# A Minibinder Against a Bacterial Protein-Tyrosine-Phosphatase

A tyrosine in one of the target's helices is the hub of this site, with binder side chains gathered around it. The target is a bacterial protein-tyrosine-phosphatase, and the binder is a helical minibinder of 86 residues. All structures and binding outcomes here are computed rather than measured.

Target sequence: MTRILFVCLGNICRSPMAEYLCRKMAAEQGIPLLTASAGTSGWHDGEGMHCGTAEVLESAGIAGNGFVSRQVRRSDFEDYDYLLAMDADNLAELERLFGRHPQKIFLITDLLADAAYDHVPDPWYTGRFNQTRDILTACCRVLLARLAAGQPLRSPSGEAAAGP

Starting binder: SGLSPEEQIAEMARKIIAGEYTDEEMERFVDELSREPDAEELFRTAMGSIFDAVDEAEDPAEKAAALKAAQRLLRLVTRKMYRLRQ

In silico complex, binder last:
């Protein structure tokens, strides 16, 4: 069973949204998947998800109760098959902690063939939780299509597979 | 600069939509607004306004370029505010 850690700065907005959306989508498709999330900072450790994220999840029929934010820890590298960053600063911090591993640690938006979204915008500053949801849904759709096909999420040639 | 924070936000938004910004101008914008006592609220206002303007752009190439610029500015804002909270 594939194990994925979604990583953003605070683990209250973007990465919890990815964790729960991807988990629901995987369950709906019968794809075995373990999802979790963490932050590159410890500022919100022990907190629940942001209310904007909880509202997005609730509108999709997803209960986020019991979620507790946490910082990335050293064991996460071995405990997960993929660590997916929301933006370039999250990626840089993961690479500082664990080294460069481009087939395991990469930007979630690298899954998208189109360059329209090269990062997941931080809704903490934009207020646009639905925009973040739509981008993450598109990324998760590609992610799950590759898992269902028995493919790695990043090919050894460094190119993302075309299509959902 | 001699511009108010609100005037600086409006000017940066205009430059992003027109494709008339430089990396140095973005960095200066972030540095100057970060010194304001209400910097976080100003940046939320700025980023909200800029993404609204990107949504309103009709030309696909202009919209794509403005979106890329808006995302770059957001990363600079997030990074700056993170460092100030340390």
């Amino acid at each position: 069973m594939t194990r994925i850690l979604f990583v953003c700065l605070g683990n209250i907005c973007r990465s919890p949204m990815a964790e729960y959306l991807c988990r629901k989508m995987a369950a709906e498709q019968g794809i075995p998947l373990l999802t979790a999330s963490a932050g590159t900072s410890g500022w919100h450790d022990g907190e629940g998800m942001h209310c904007g994220t909880a509202e997005v999840l609730e509108s999709a029929g997803i209960a986020g109760n019991g979620f507790v934010s946490r910082q990335v820890r050293r064991s996460d590298f071995e405990d997960y098959d993929y660590l997916l960053a929301m933006d370039a600063d999250n990626l840089a911090e993961l690479e500082r902690l664990f080294g460069r591993h481009p087939q395991k640690i990469f930007l979630i938006t690298d899954l998208l063939a189109d360059a329209a979204y090269d990062h997941v915008p931080d809704p903490w500053y934009t207020g646009r939780f639905n925009q973040t949801r739509d981008i993450l849904t598109a990324c998760c759709r590609v992610l799950l299509a590759r898992l269902a096909a028995g493919q790695p999420l990043r090919s050894p040639s460094g190119e993302a597979a075309a299509g959902p | 600069s001699g511009l108010s924070p609100e005037e600086q936000i409006a000017e940066m938004a205009r430059k992003i939509i027109a494709g008339e910004y430089t990396d140095e101008e973005m960095e200066r914008f972030v540095d100057e607004l970060s010194r304001e006592p209400d910097a976080e609220e100003l940046f939320r206002t700025a980023m909200g306004s800029i993404f609204d303007a990107v949504d309103e752009a009709e030309d696909p190439a202009e919209k794509a370029a403005a979106l890329k610029a808006a995302q770059r500015l957001l990363r600079l804002v997030t990074r700056k505010m993170y460092r100030l909270r340390q």

That tyrosine, Y125, meets binder helices 3 and 4. Helix 3 also reaches target W124 and R128, while helix 4 touches target Y117, D89, L9 and W43. Every swap is made in the binder, and each mutant is compared with the working design, the best so far. Only a predicted improvement is carried forward.

## D55Q

Binder D55, in helix 3, forms a salt bridge with target R128. The D55Q swap is predicted to be roughly neutral for affinity. Q55 only grazes target Q131, and binder F51 leaves R128, but binder E40 gains a hydrogen bond to target Y125, which may offset these losses.

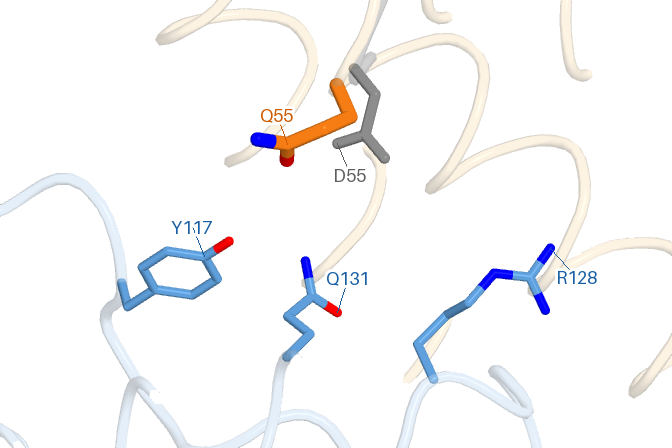
D55Q, with the old side chain in gray, the new one in orange and target Y117, R128 and Q131 in blue. The close-ups each come from a single predicted structure, whose polar contacts are dashed; the discussion ignores those that don't recur across predictions.

## L74M

Binder L74, in helix 4, rests against target P121, Y125 and T126. The L74M mutant shows a predicted loss of affinity. It has no reliable modelled placement, but branched leucine plausibly fits here better than the longer, more flexible methionine.

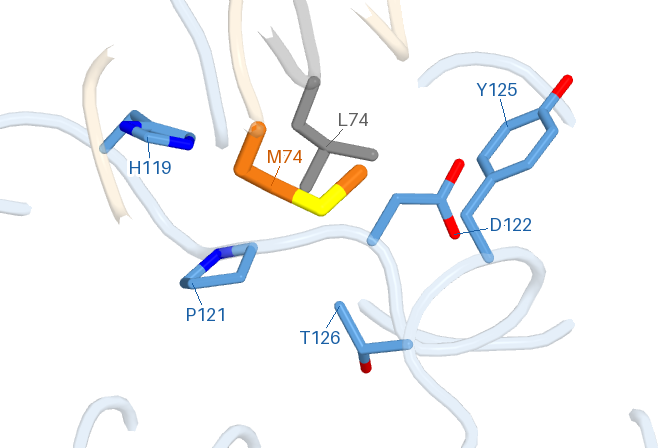
L74M among target H119, P121, D122, Y125 and T126.

## Q71R and R79Q

In helix 4, binder Q71 brushes the target loop from A116 to H119, and binder R79 forms a salt bridge with target D89. Introduced together, Q71R and R79Q severely compromise predicted affinity. The bound arrangement is uncertain. Losing the charge pair or crowding the loop could be responsible, and this mutant cannot separate the two.

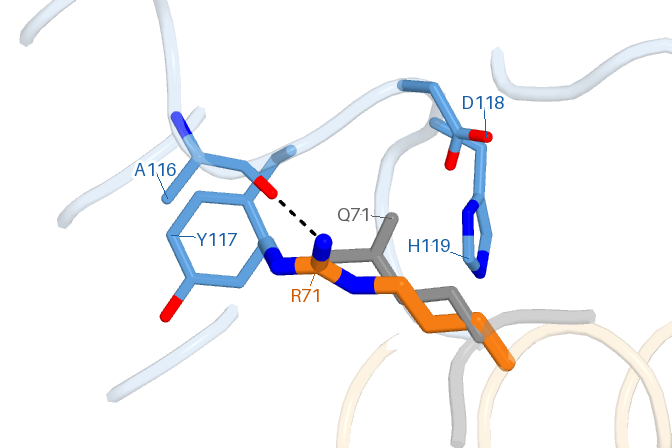
Q71R beside target A116, Y117, D118 and H119.

## T78H

Binder T78, in helix 4, makes only glancing contact with target L9, D122 and Y125. Predicted affinity after T78H stands above that of the working design, and the swap is kept. H78 lies against D122 and Y125 and hydrogen-bonds to D122. The ring probably fills space that threonine leaves open while offering the carboxylate a polar partner.

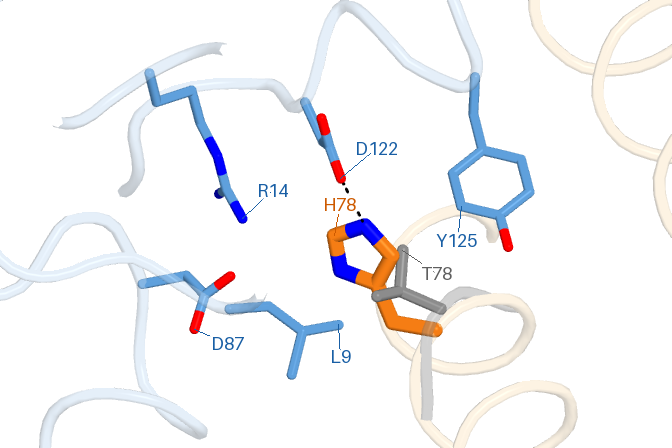
T78H with target L9, R14, D87, D122 and Y125.

## S4P and Y82I

Binder S4 lies in a loop with no lasting target contact, while Y82, in helix 4, leans on target L9 and W43. The computed outcome of S4P with Y82I is positive for binding, and both join the working design.

P4 makes no steady contact either, I82 keeps the same partners, and binder M81 loses its contact with target Y125. These contacts do not explain the gain. Isoleucine may suit the nonpolar patch, or proline may stiffen the loop, but neither can be credited alone.

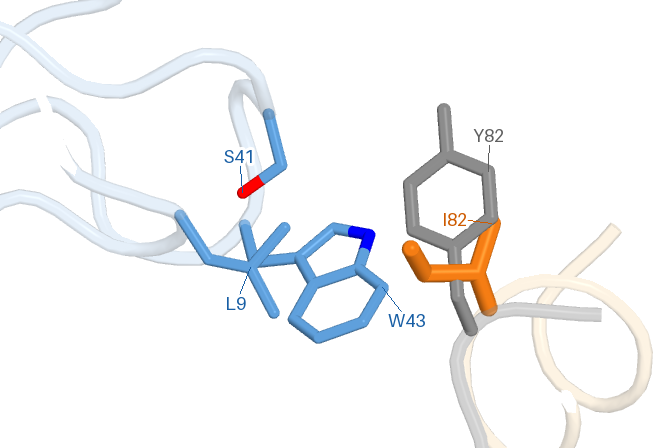
Y82I near target L9, S41 and W43.

## D55Q in the updated design

Binder D55 still pairs with target R128 in a design now carrying S4P, T78H and Y82I. Here the D55Q swap sharply reduces predicted affinity, and no dependable complex emerges. Since the same swap is about neutral in the starting binder, the value of this salt bridge seems to depend on the rest of the design.

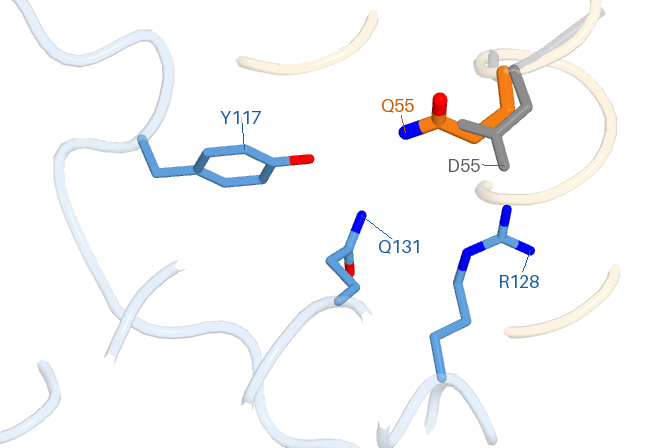
D55Q laid onto the earlier design's pose, with target Y117, R128 and Q131.

## E40I and F51I

In helix 3, binder E40 touches target W124 and hydrogen-bonds to Y125, while binder F51 lies against target P121, T126 and R128. The mutant carrying E40I and F51I shows a large predicted loss of affinity. Its position on the target is unresolved. A lost hydrogen bond, a lost aromatic surface or both could account for this.

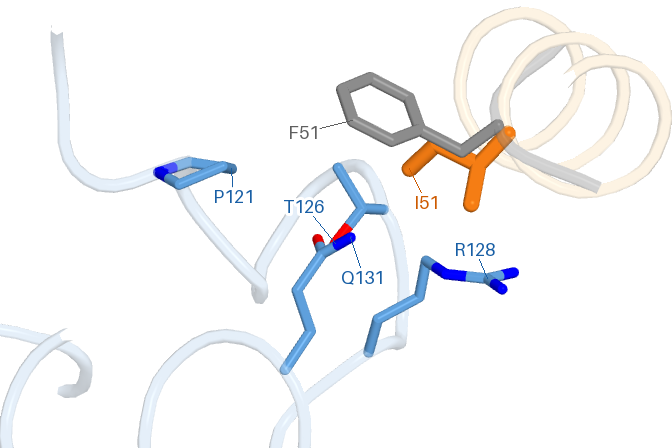
F51I superimposed on the earlier design's pose, with target P121, T126, R128 and Q131.

## E40G

This swap removes the side chain with which binder E40 reaches target W124 and Y125. Introduced alone, E40G leaves expected affinity badly compromised, with no trustworthy bound structure. Glycine cannot supply glutamate's contacts and may also loosen helix 3.

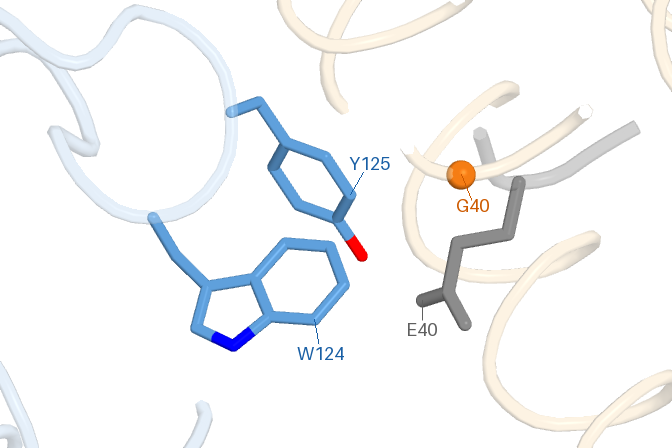
E40G beside target W124 and Y125.

## R44V

Binder R44, in helix 3, lies along target W124 and Y125 and hydrogen-bonds to the W124 backbone. Modelled affinity after R44V falls far below that of the working design. The new contacts are uncertain, but valine is short and has no side-chain donor, so it presumably forfeits that bond.

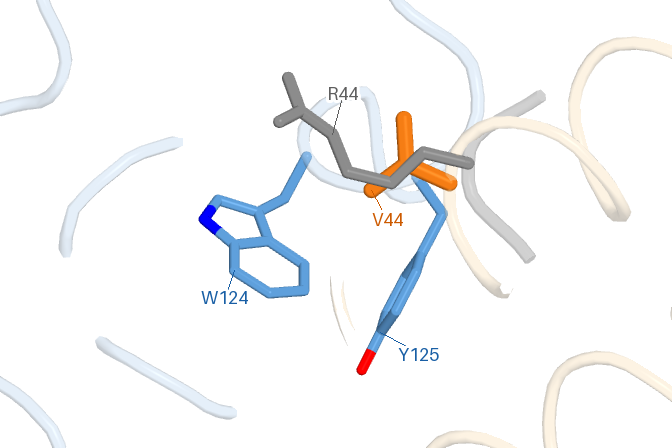
R44V next to target W124 and Y125.

## E40I and D52S

Binder E40 engages target W124 and Y125, and D52, further along helix 3, forms a salt bridge with target R128. Computed against the working design, E40I with D52S is strongly negative for binding. No clear binding mode results. Each swap removes a carboxylate that has a polar partner, so either may contribute.

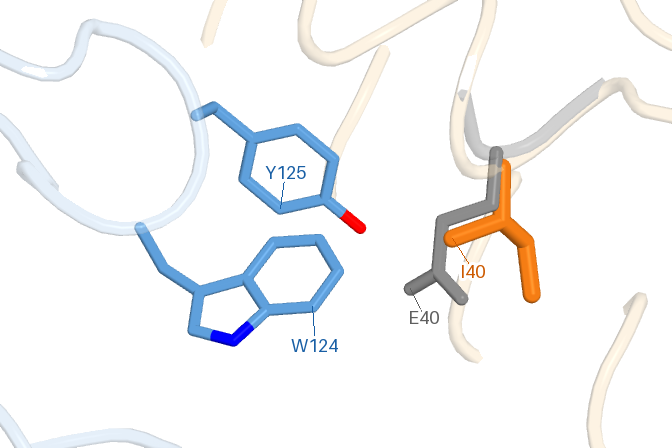
E40I laid onto the earlier design's pose, with target W124 and Y125.

## K68R

Binder K68, in helix 4, has no persistent contact with the target. The K68R swap greatly reduces predicted affinity, and the mutant cannot be placed with confidence. Charge is conserved, and the contacts offer no explanation.

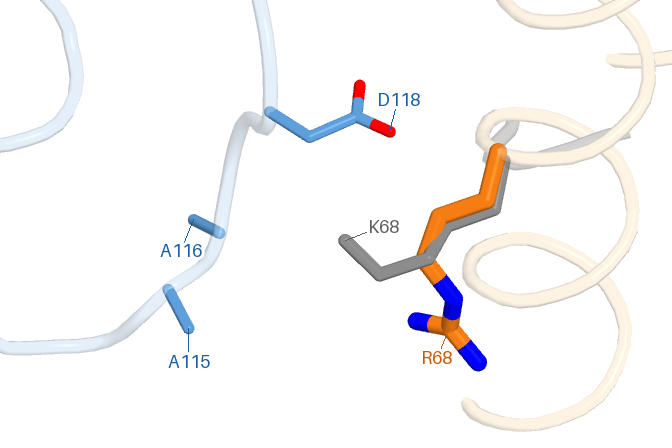
K68R with target A115, A116 and D118.

## Q71K and L74M

Binder Q71 now rests on target Y117 and hydrogen-bonds to the H119 backbone, while binder L74 meets target P121, D122 and Y125. The mutant with Q71K and L74M suffers a steep predicted loss of affinity. Its geometry is unsettled. L74M is unfavorable alone in the starting binder, and lysine may disrupt the backbone bond, but their shares are unknown.

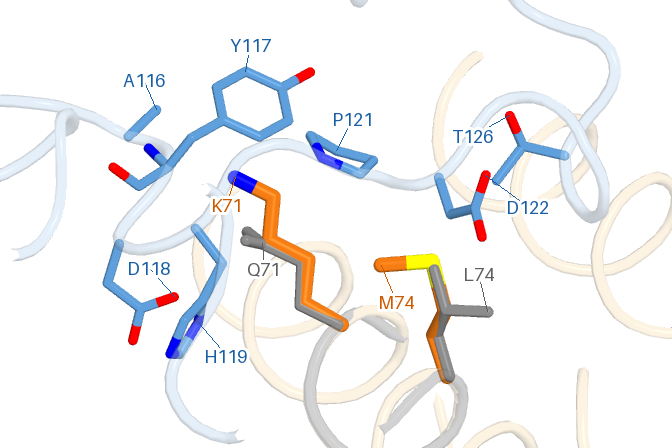
L74M and Q71K overlaid on the earlier design's pose, with target residues including Y117, H119, P121 and D122.

## Q71N

This swap shortens binder Q71, the partner of target Y117 and the H119 backbone, while keeping its amide. Introduced into the binder, Q71N gives a predicted affinity that is heavily compromised. N71 touches H119 but lacks the hydrogen bond and the Y117 contact, and binder F51 loses target P121. The amide apparently needs glutamine's reach.

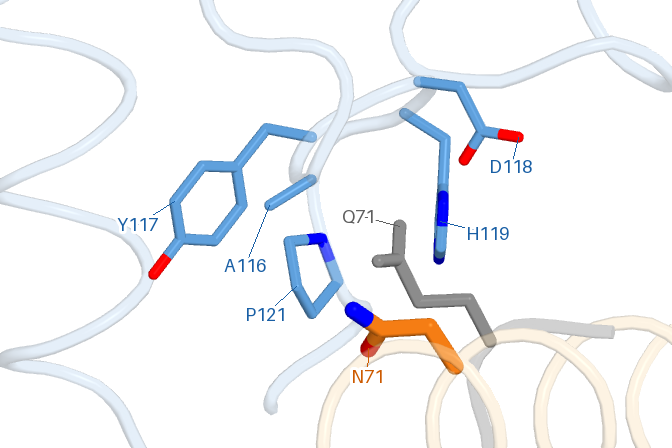
Q71N beside target A116, Y117, D118, H119 and P121.

## R79K

Binder R79 both lies against target D89 and forms a salt bridge with it. Expected affinity after R79K stands far below that of the working design. K79 scarcely reaches D89, although binder M81 regains target Y125. Positive charge alone seems insufficient, perhaps because arginine's longer side chain and broad guanidinium meet the carboxylate better.

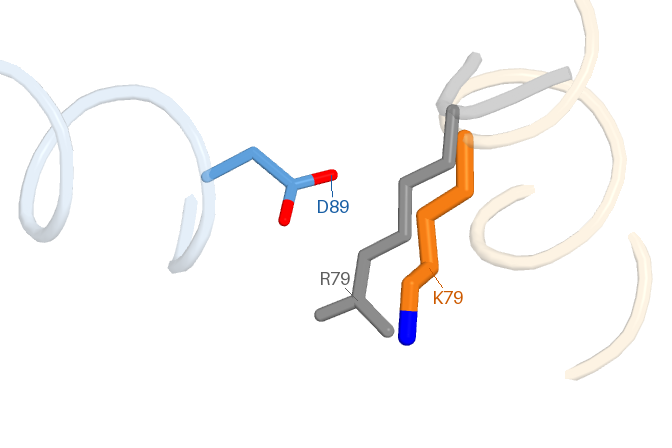
R79K with target D89.

## L67I

Binder L67, in helix 4, sits against target A116 and Y117. The computed outcome of L67I is positive for binding, and the swap is kept. I67 retains both partners, while binder D55 adds packing against target R128 and binder R44 loses its packing against target W124. The branch nearer the backbone may subtly reseat the binder, though the contacts give no clear cause.

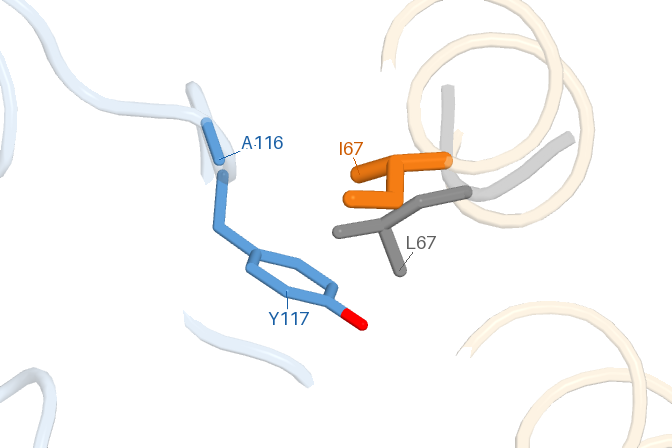
L67I beside target A116 and Y117.

## S4P, L67I, T78H and Y82I together

The best design carries these four swaps. It is predicted to bind far better than the starting binder, and its interface is modelled with confidence.

Final binder: SGLPPEEQIAEMARKIIAGEYTDEEMERFVDELSREPDAEELFRTAMGSIFDAVDEAEDPAEKAAAIKAAQRLLRLVHRKMIRLRQ

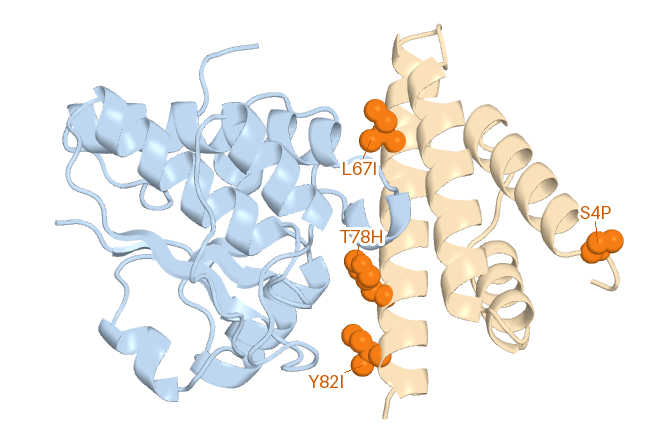
The final complex, with the target in pale blue, the binder in pale orange and side chains that differ from the start as orange spheres.

## What the target wants

The predictions favor a largely nonpolar cradle for target Y125, made of binder F43, M47, L74 and V77, with a histidine at 78 that also hydrogen-bonds to target D122. At either end of the helix 4 contact, they favor isoleucine: at 67 against target A116 and Y117, and at 82 against target L9 and W43, the latter tested only alongside S4P.

They also favor polar side chains of suitable reach. Binder E40 and R44 bond to the target's W124–Y125 segment, Q71 to the backbone of target H119, and R79 to target D89. Binder D52 and D55 pair with target R128 beside the aromatic binder F51, although neither D52 nor F51 is tested alone.

The predictions argue against stripping the polar side chains from binder positions 40 and 44, neutralizing 55 in the improved design, or placing methionine at 74. Chemical resemblance is no safeguard: Q71N, R79K and the unexplained K68R all carry large predicted penalties.